Client: The target is a bacterial plasmid stabilization protein: MKKATFHEDAEAEMIEAAQFYEERSSGLGLSFLDAVEEAVNVICENPKAYPLLSDAIRRKIVKRFPYGVIFAVEHDRIRVVAIAHLKRRPEYWRYRLSTER

The starting nanobody, numbered sequentially along its chain, is: QWQLVESGGGLVQAGGSLRLSCTASGFEDRGRTMAWYRQTAGNEREWVAFITRSGLTGYAKSVKGRFTISRDNAKNTVYLQMNSLKPEDTAVYYCATAKKPDDDPGHEYYWGQGTPVTVSS

Co-folded model of the target and the binder:
Amino acid sequence: MKKATFHEDAEAEMIEAAQFYEERSSGLGLSFLDAVEEAVNVICENPKAYPLLSDAIRRKIVKRFPYGVIFAVEHDRIRVVAIAHLKRRPEYWRYRLSTER
Amino acid sequence: QWQLVESGGGLVQAGGSLRLSCTASGFEDRGRTMAWYRQTAGNEREWVAFITRSGLTGYAKSVKGRFTISRDNAKNTVYLQMNSLKPEDTAVYYCATAKKPDDDPGHEYYWGQGTPVTVSS
Repeated sequence: MKKATFHEDAEAEMIEAAQFYEERSSGLGLSFLDAVEEAVNVICENPKAYPLLSDAIRRKIVKRFPYGVIFAVEHDRIRVVAIAHLKRRPEYWRYRLSTER
Repeated sequence: QWQLVESGGGLVQAGGSLRLSCTASGFEDRGRTMAWYRQTAGNEREWVAFITRSGLTGYAKSVKGRFTISRDNAKNTVYLQMNSLKPEDTAVYYCATAKKPDDDPGHEYYWGQGTPVTVSS
């Protein structure tokens, strides 16, 4: 089973979203983080089960939140490129593909 | 049943340190995302820190740089190291984890009973 790594901007998105949810309801940010981590765990178990958005980039919808985990399957890891709100412009994260993180 | 037990609270002088512990029992998932919250009288619980399954940590602005969350999955225990304590850190501290969807139809969380921390000037 491959291990997941996050692009630094994907980590920032996850933290910002969790903080946003905590401002709306105490504990909701914790629920969001748990839902994201569960999605990543499921991705790592069977990464090719999820649809391609474009060349080598796949998405899994986060359960109960309007976010998707945008990821690439690499030789030695699962690379999480974005924790993307579903209403964001498609492929706004594409610049992240040119970095190793 | 599922139980979260906080410990390590107490009375400390401003500038001092405390280490809180939270031991989870009845949970088979030892790596679940955990968080610390705190509450003062008359106010809602305030998020303090989280630690995710993969070890990513986040902190509220009021504590960043002073508090460190960590975990020991073998003991199913989460820690909060609190340094450079200030009187405004006085609160009851709770550890928490999200309920899994199969446990309850709503998105709620489990809490411990809390451990009180008093920081005197």

Consultant: All structures and binding effects here are computed predictions, not measurements.

Client: What does H107T do to the nanobody?

Consultant: Predicted affinity is essentially unchanged. Neither histidine nor threonine at this CDR3 position keeps a contact with the target, so the starting sequence remains the working design.

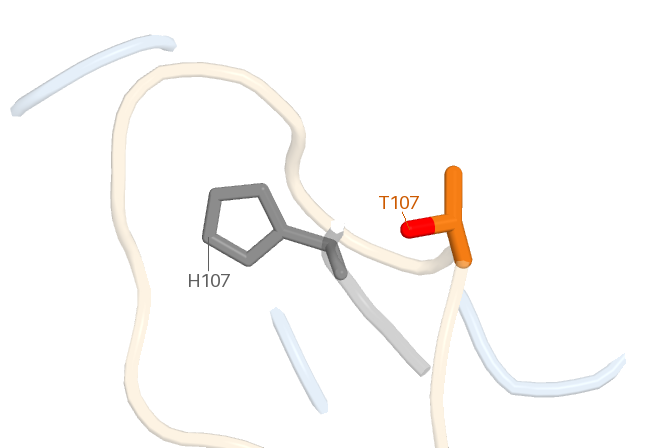
H107T is overlaid on the new pose, old side chain gray and new orange; target residues, blue in close-ups, are too distant to appear. In every panel, a dashed line is a polar contact in that particular model; the discussion ignores those that don't recur across predictions.

Client: And P105G+H107P?

Consultant: This mutant ranks about the same and is set aside. Both CDR3 positions lack stable target contacts before and after, and the small packing shifts elsewhere bring no net benefit.

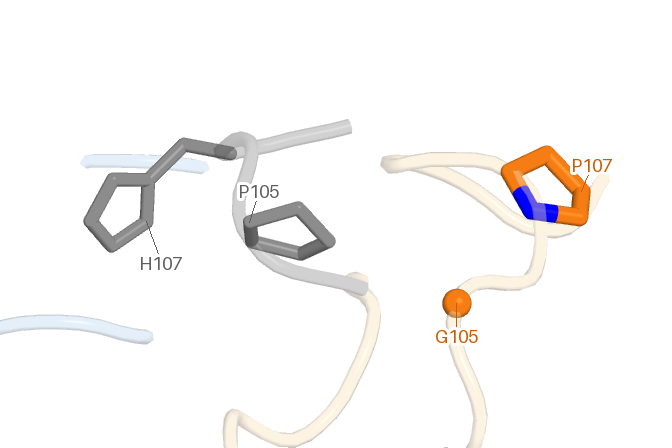
P105G+H107P is overlaid on the new pose, with no target residue in range.

Client: What about G58I+P105D?

Consultant: It is a better predicted binder and becomes the working design. In CDR2, where glycine offers no contact, Ile58 rests against the target's Ile15, Gln19 and Leu33. Asp105, unlike the proline, makes a backbone hydrogen bond to target Arg64. Covering a largely hydrophobic helical surface is a plausible benefit, but the two mutations arrive together, so neither can claim the credit.

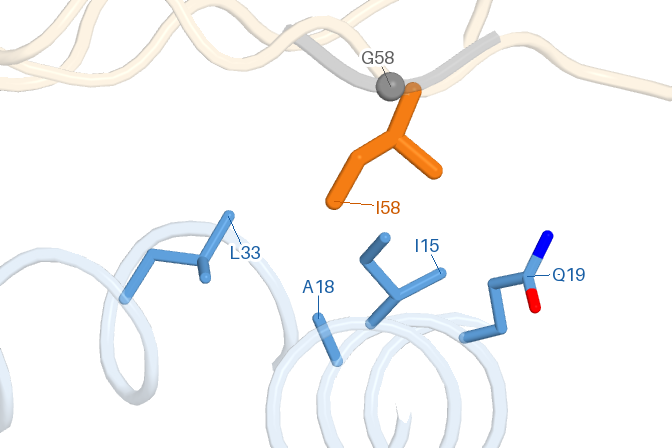
G58I is shown with target Ile15, Ala18, Gln19 and Leu33.

Client: How does R53S fare?

Consultant: Predicted affinity increases, and Ser53 joins the working design. This CDR2 position keeps its backbone hydrogen bond to target Glu37, and serine adds a side-chain bond to the same residue. A short hydroxyl probably meets that carboxylate more readily than a long arginine, despite arginine's complementary charge.

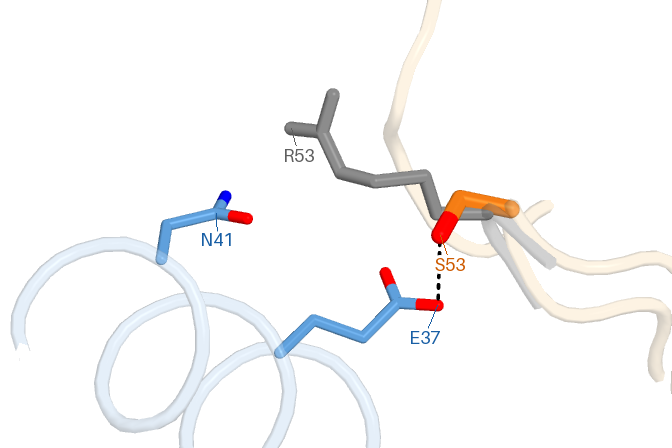
R53S is shown with target Glu37 and Asn41.

Client: What happens with D104Q?

Consultant: The ranking hardly moves, so Asp104 stays. In CDR3 it only grazes target Arg64, and glutamine has no lasting contact, so there seems little to lose.

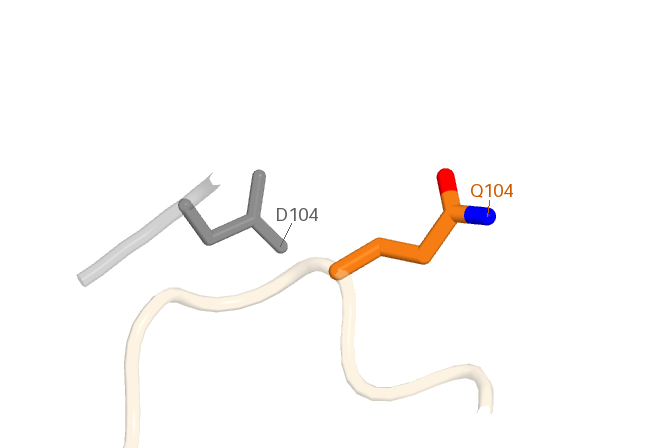
D104Q is overlaid on the new pose, with no target residue nearby.

Client: And T33V, in CDR1?

Consultant: It is a comparable predicted binder, and Thr33 is retained. Threonine lies against target Leu30 and Leu33 and hydrogen-bonds to Glu37. Valine, similar in shape, touches all three but loses those bonds, and the binder's Arg32 loses its salt bridge to target Asp34. The contacts do not explain why these losses are tolerated.

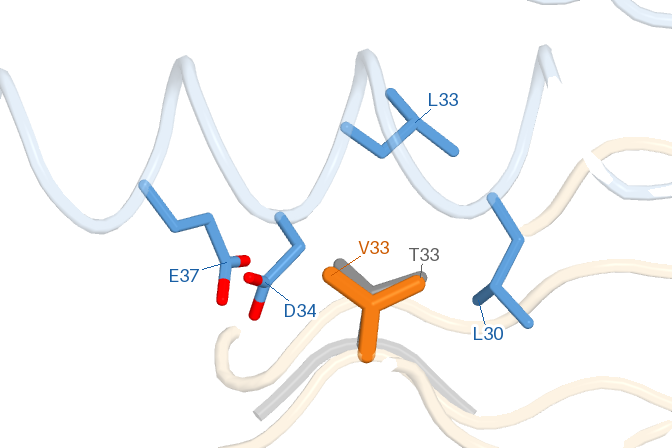
T33V is shown with target Leu30, Leu33, Asp34 and Glu37.

Client: What does D105G do?

Consultant: Predicted affinity holds steady, and Asp105 stays. In the current working design, aspartate only brushes target Arg64, as does glycine, suggesting that the negative charge contributes little.

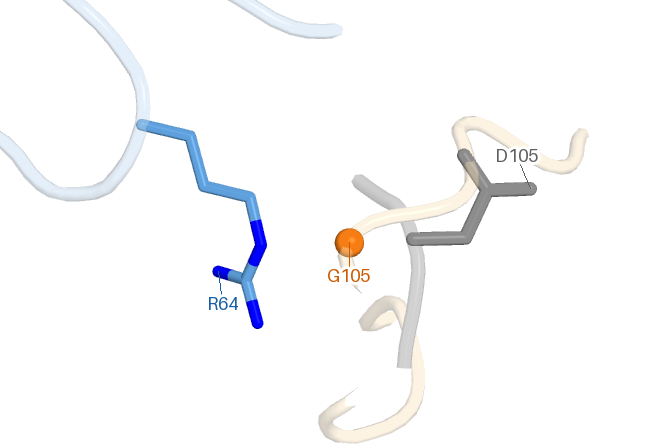
D105G is shown beside target Arg64.

Client: How about H107T on this working design?

Consultant: It again ranks level and is not kept. Histidine skims target Leu28 and Ser31, while threonine skims Ser31 and Arg64, trading one marginal contact for another.

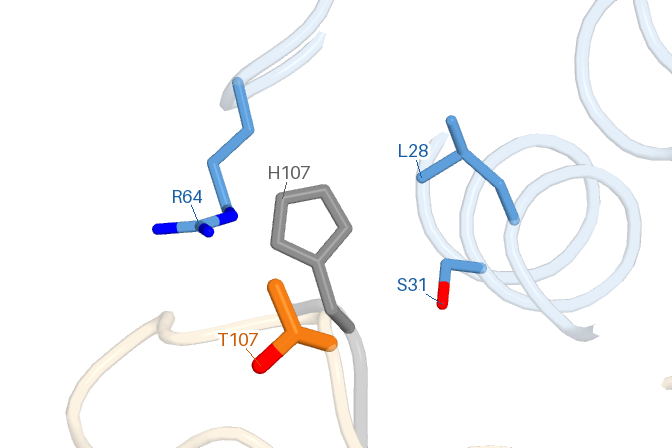
H107T is shown with target Leu28, Ser31 and Arg64.

Client: What comes of R32N?

Consultant: Predicted affinity decreases, so Arg32 remains. This CDR1 arginine forms a salt bridge with target Asp34, whereas the shorter, neutral asparagine only just reaches Glu37. Losing a positive charge beside an acidic helix is the likely cost, though T33V loses the bridge itself without a penalty.

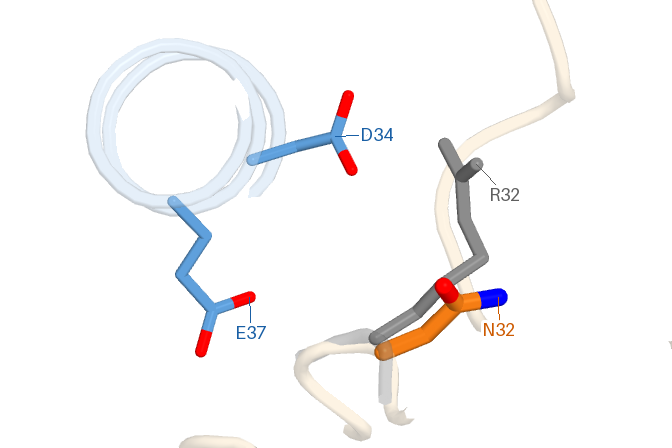
R32N is shown with target Asp34 and Glu37.

Client: And P101L+D105L?

Consultant: There is no clear change in rank, and neither mutation is adopted. In CDR3, Pro101 sits against target Asp34 and Glu38, while neither leucine settles on the target. The binder's His107 gains contacts with target Ser31 and Phe65, which may compensate.

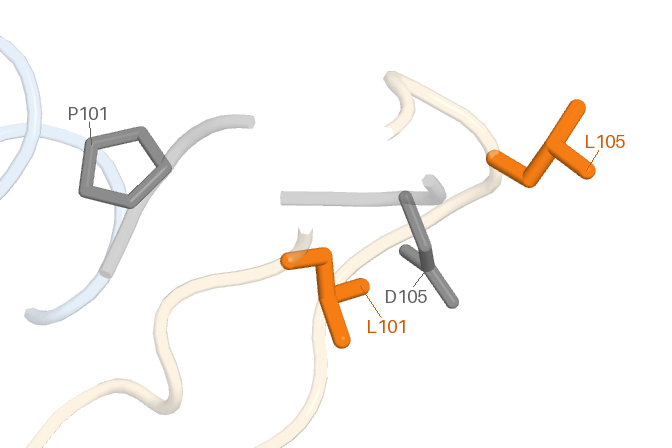
P101L+D105L is overlaid on the new pose, with no target residue close enough to draw.

Client: How does I58T+G106Y compare?

Consultant: It is a poorer predicted binder and is dropped. Thr58 still touches target Ile15 and now hydrogen-bonds to Gln19, but loses isoleucine's contact with Leu33. In CDR3, Tyr106 keeps glycine's backbone bond to target Ser31 and adds packing against Arg64. Reduced hydrophobic coverage at position 58 could be responsible, but so could replacing a flexible glycine.

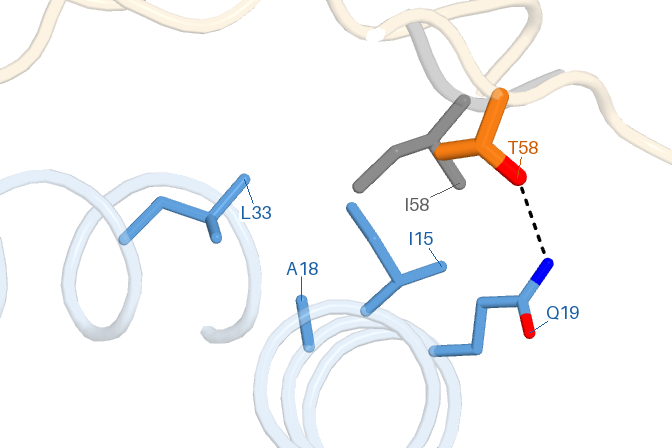
I58T is shown with target Ile15, Ala18, Gln19 and Leu33.

Client: What about I58F+E108T?

Consultant: Predicted affinity is about the same, so the working design stands. Phe58 retains target Ile15 and Leu33 and exchanges Gln19 for Glu11 and Met14. CDR3 position 108 grazes target Ser31 either way, and the binder's Thr33 shifts its hydrogen bonding from target Glu37 to Asp34. Position 58 appears to accept another large hydrophobic residue.

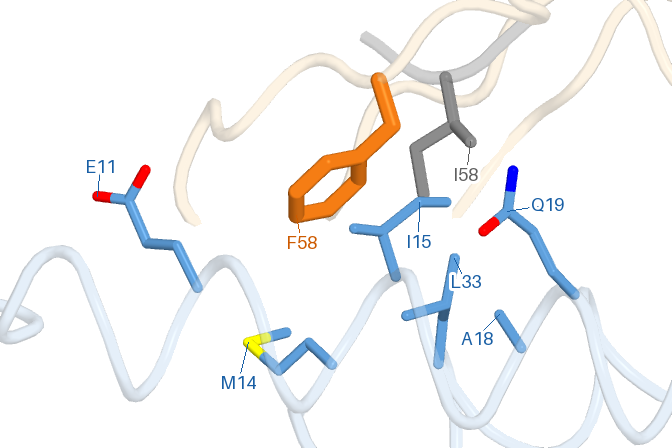
I58F is shown with target residues including Glu11, Met14, Ile15 and Leu33.

Client: And D105W?

Consultant: This mutant ranks alongside the working design and is left behind. Aspartate's faint contact with target Arg64 disappears, and tryptophan, for all its surface area, finds no stable partner.

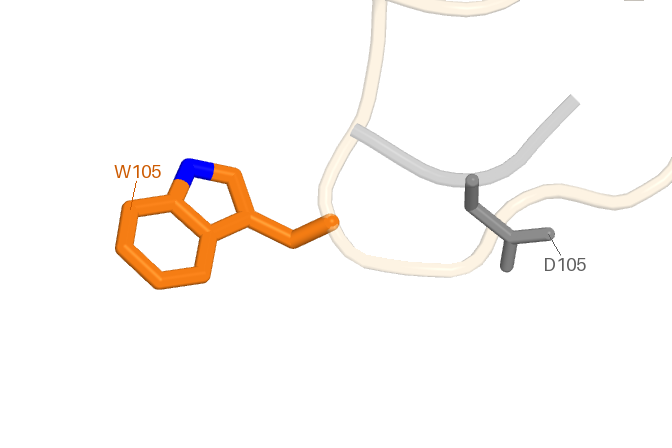
D105W is overlaid on the new pose, with no target residue in range.

Client: What happens with F50A+D102G?

Consultant: Predicted affinity decreases sharply, and both mutations are discarded. Phe50 in CDR2 nestles against target Glu22, Gly29, Leu30 and Leu33, whereas alanine scarcely reaches Leu33. The binder also loses the Arg32 salt bridge and Thr33's hydrogen bonds to target Glu37. In CDR3, Gly102 gives up only a glancing contact with target Lys63. A gap left by the aromatic ring is therefore the likelier cause, although F50A is not examined alone.

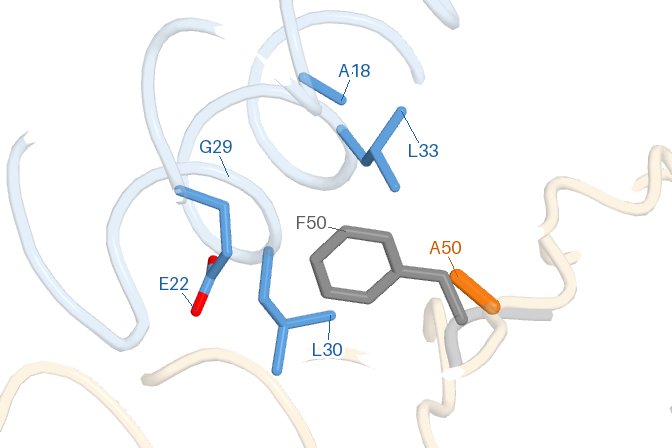
F50A is shown with target Ala18, Glu22, Gly29, Leu30 and Leu33.

Client: How does E108D do?

Consultant: It is a similar predicted binder, so Glu108 stays. The shorter aspartate loses a slight touch on target Ser31. Elsewhere, the binder's Arg30 gains a salt bridge to target Glu38 while its Tyr109 leaves target Leu30, changes that may cancel.

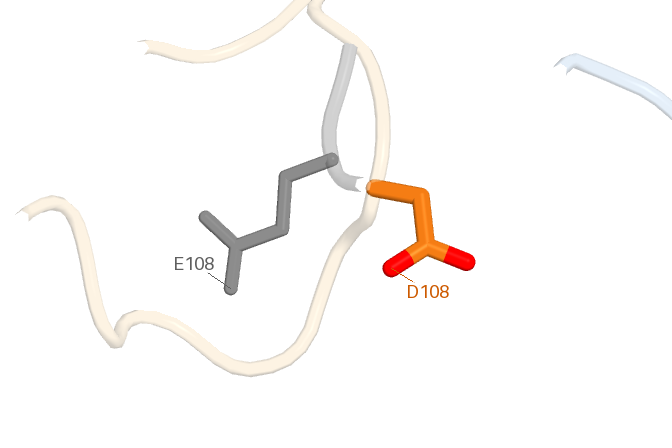
E108D is shown with no target residue nearby.

Client: What about K100T?

Consultant: It ranks higher and becomes the working design. Lys100 in CDR3 hardly meets target Asp34. Threonine hydrogen-bonds to that residue through both backbone and side chain, bonds to the backbone of target Ala35, and packs against it. The binder's Arg30 also gains salt bridges to target Asp34 and Glu38. As at position 53, a compact hydroxyl seems to fit this helix better than a long cation.

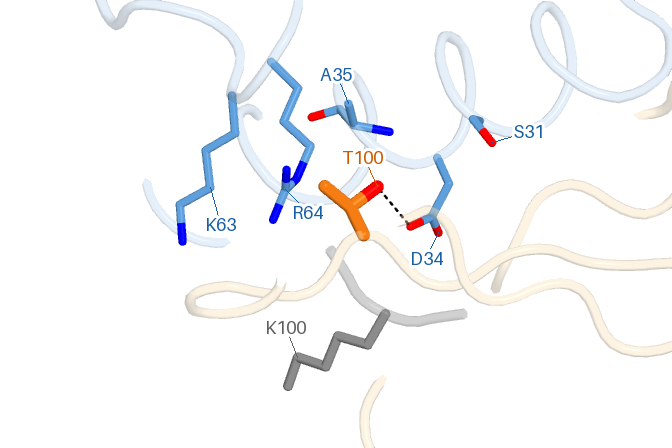
K100T is overlaid on the new pose with target Ser31, Asp34, Ala35, Lys63 and Arg64.

Client: And D105R?

Consultant: Predicted affinity barely shifts, and Asp105 is kept. Arginine replaces a marginal contact with a backbone hydrogen bond to target Arg64. That bond needs no particular side chain, consistent with this position's tolerance of varied sizes and charges.

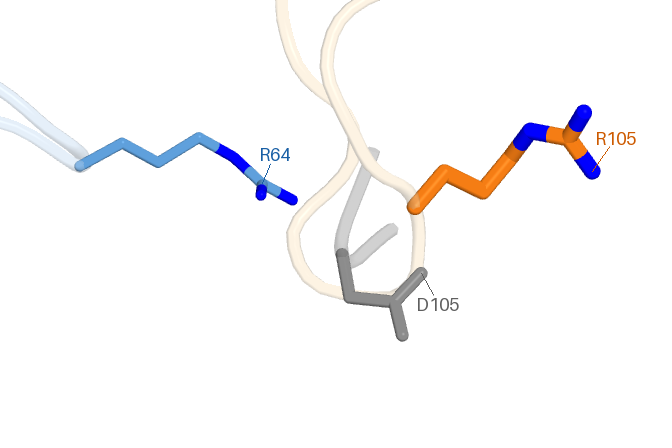
D105R is shown beside target Arg64.

Client: Which design ranks highest overall?

Consultant: The one carrying R53S+G58I+K100T+P105D. It is a far better predicted binder than the start, with a confidently modelled interface.

Its sequence is: QWQLVESGGGLVQAGGSLRLSCTASGFEDRGRTMAWYRQTAGNEREWVAFITSSGLTIYAKSVKGRFTISRDNAKNTVYLQMNSLKPEDTAVYYCATAKTPDDDDGHEYYWGQGTPVTVSS

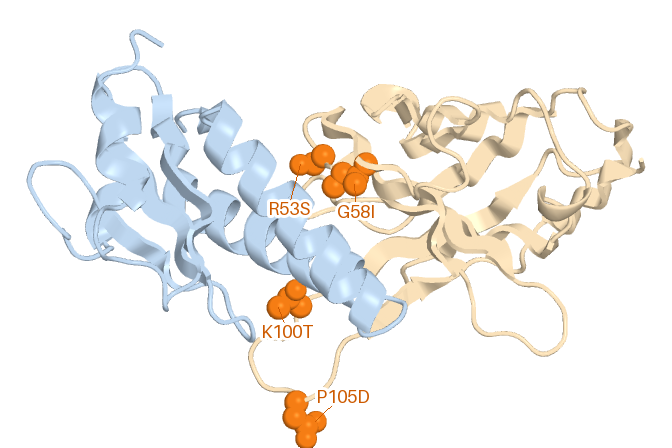
The final complex shows the target in pale blue and the binder in pale orange, with mutated side chains as orange spheres.

Client: What does this target want from a binder?

Consultant: The predictions favor hydrophobic cover over the target's Ile15, Leu30 and Leu33, with an aromatic ring at binder position 50 and a large nonpolar residue at 58, though the evidence for both comes from paired mutations. The binder's framework residues Tyr37 and Trp47, never varied, contact target Glu22, while its His107 and Tyr109 hydrogen-bond to target Ser31.

Along the target's acidic Asp34, Glu37 and Glu38, they favor small hydroxyl side chains at binder positions 53 and 100, with Arg32 and the unvaried Arg30 supplying salt bridges. Binder position 33 accepts threonine or valine.

They argue against replacing Arg32 with a short neutral residue and, less directly, against shrinking Phe50 or making position 58 small and polar. The substitutions tried at binder positions 104, 105, 107 and 108 show no benefit on their own.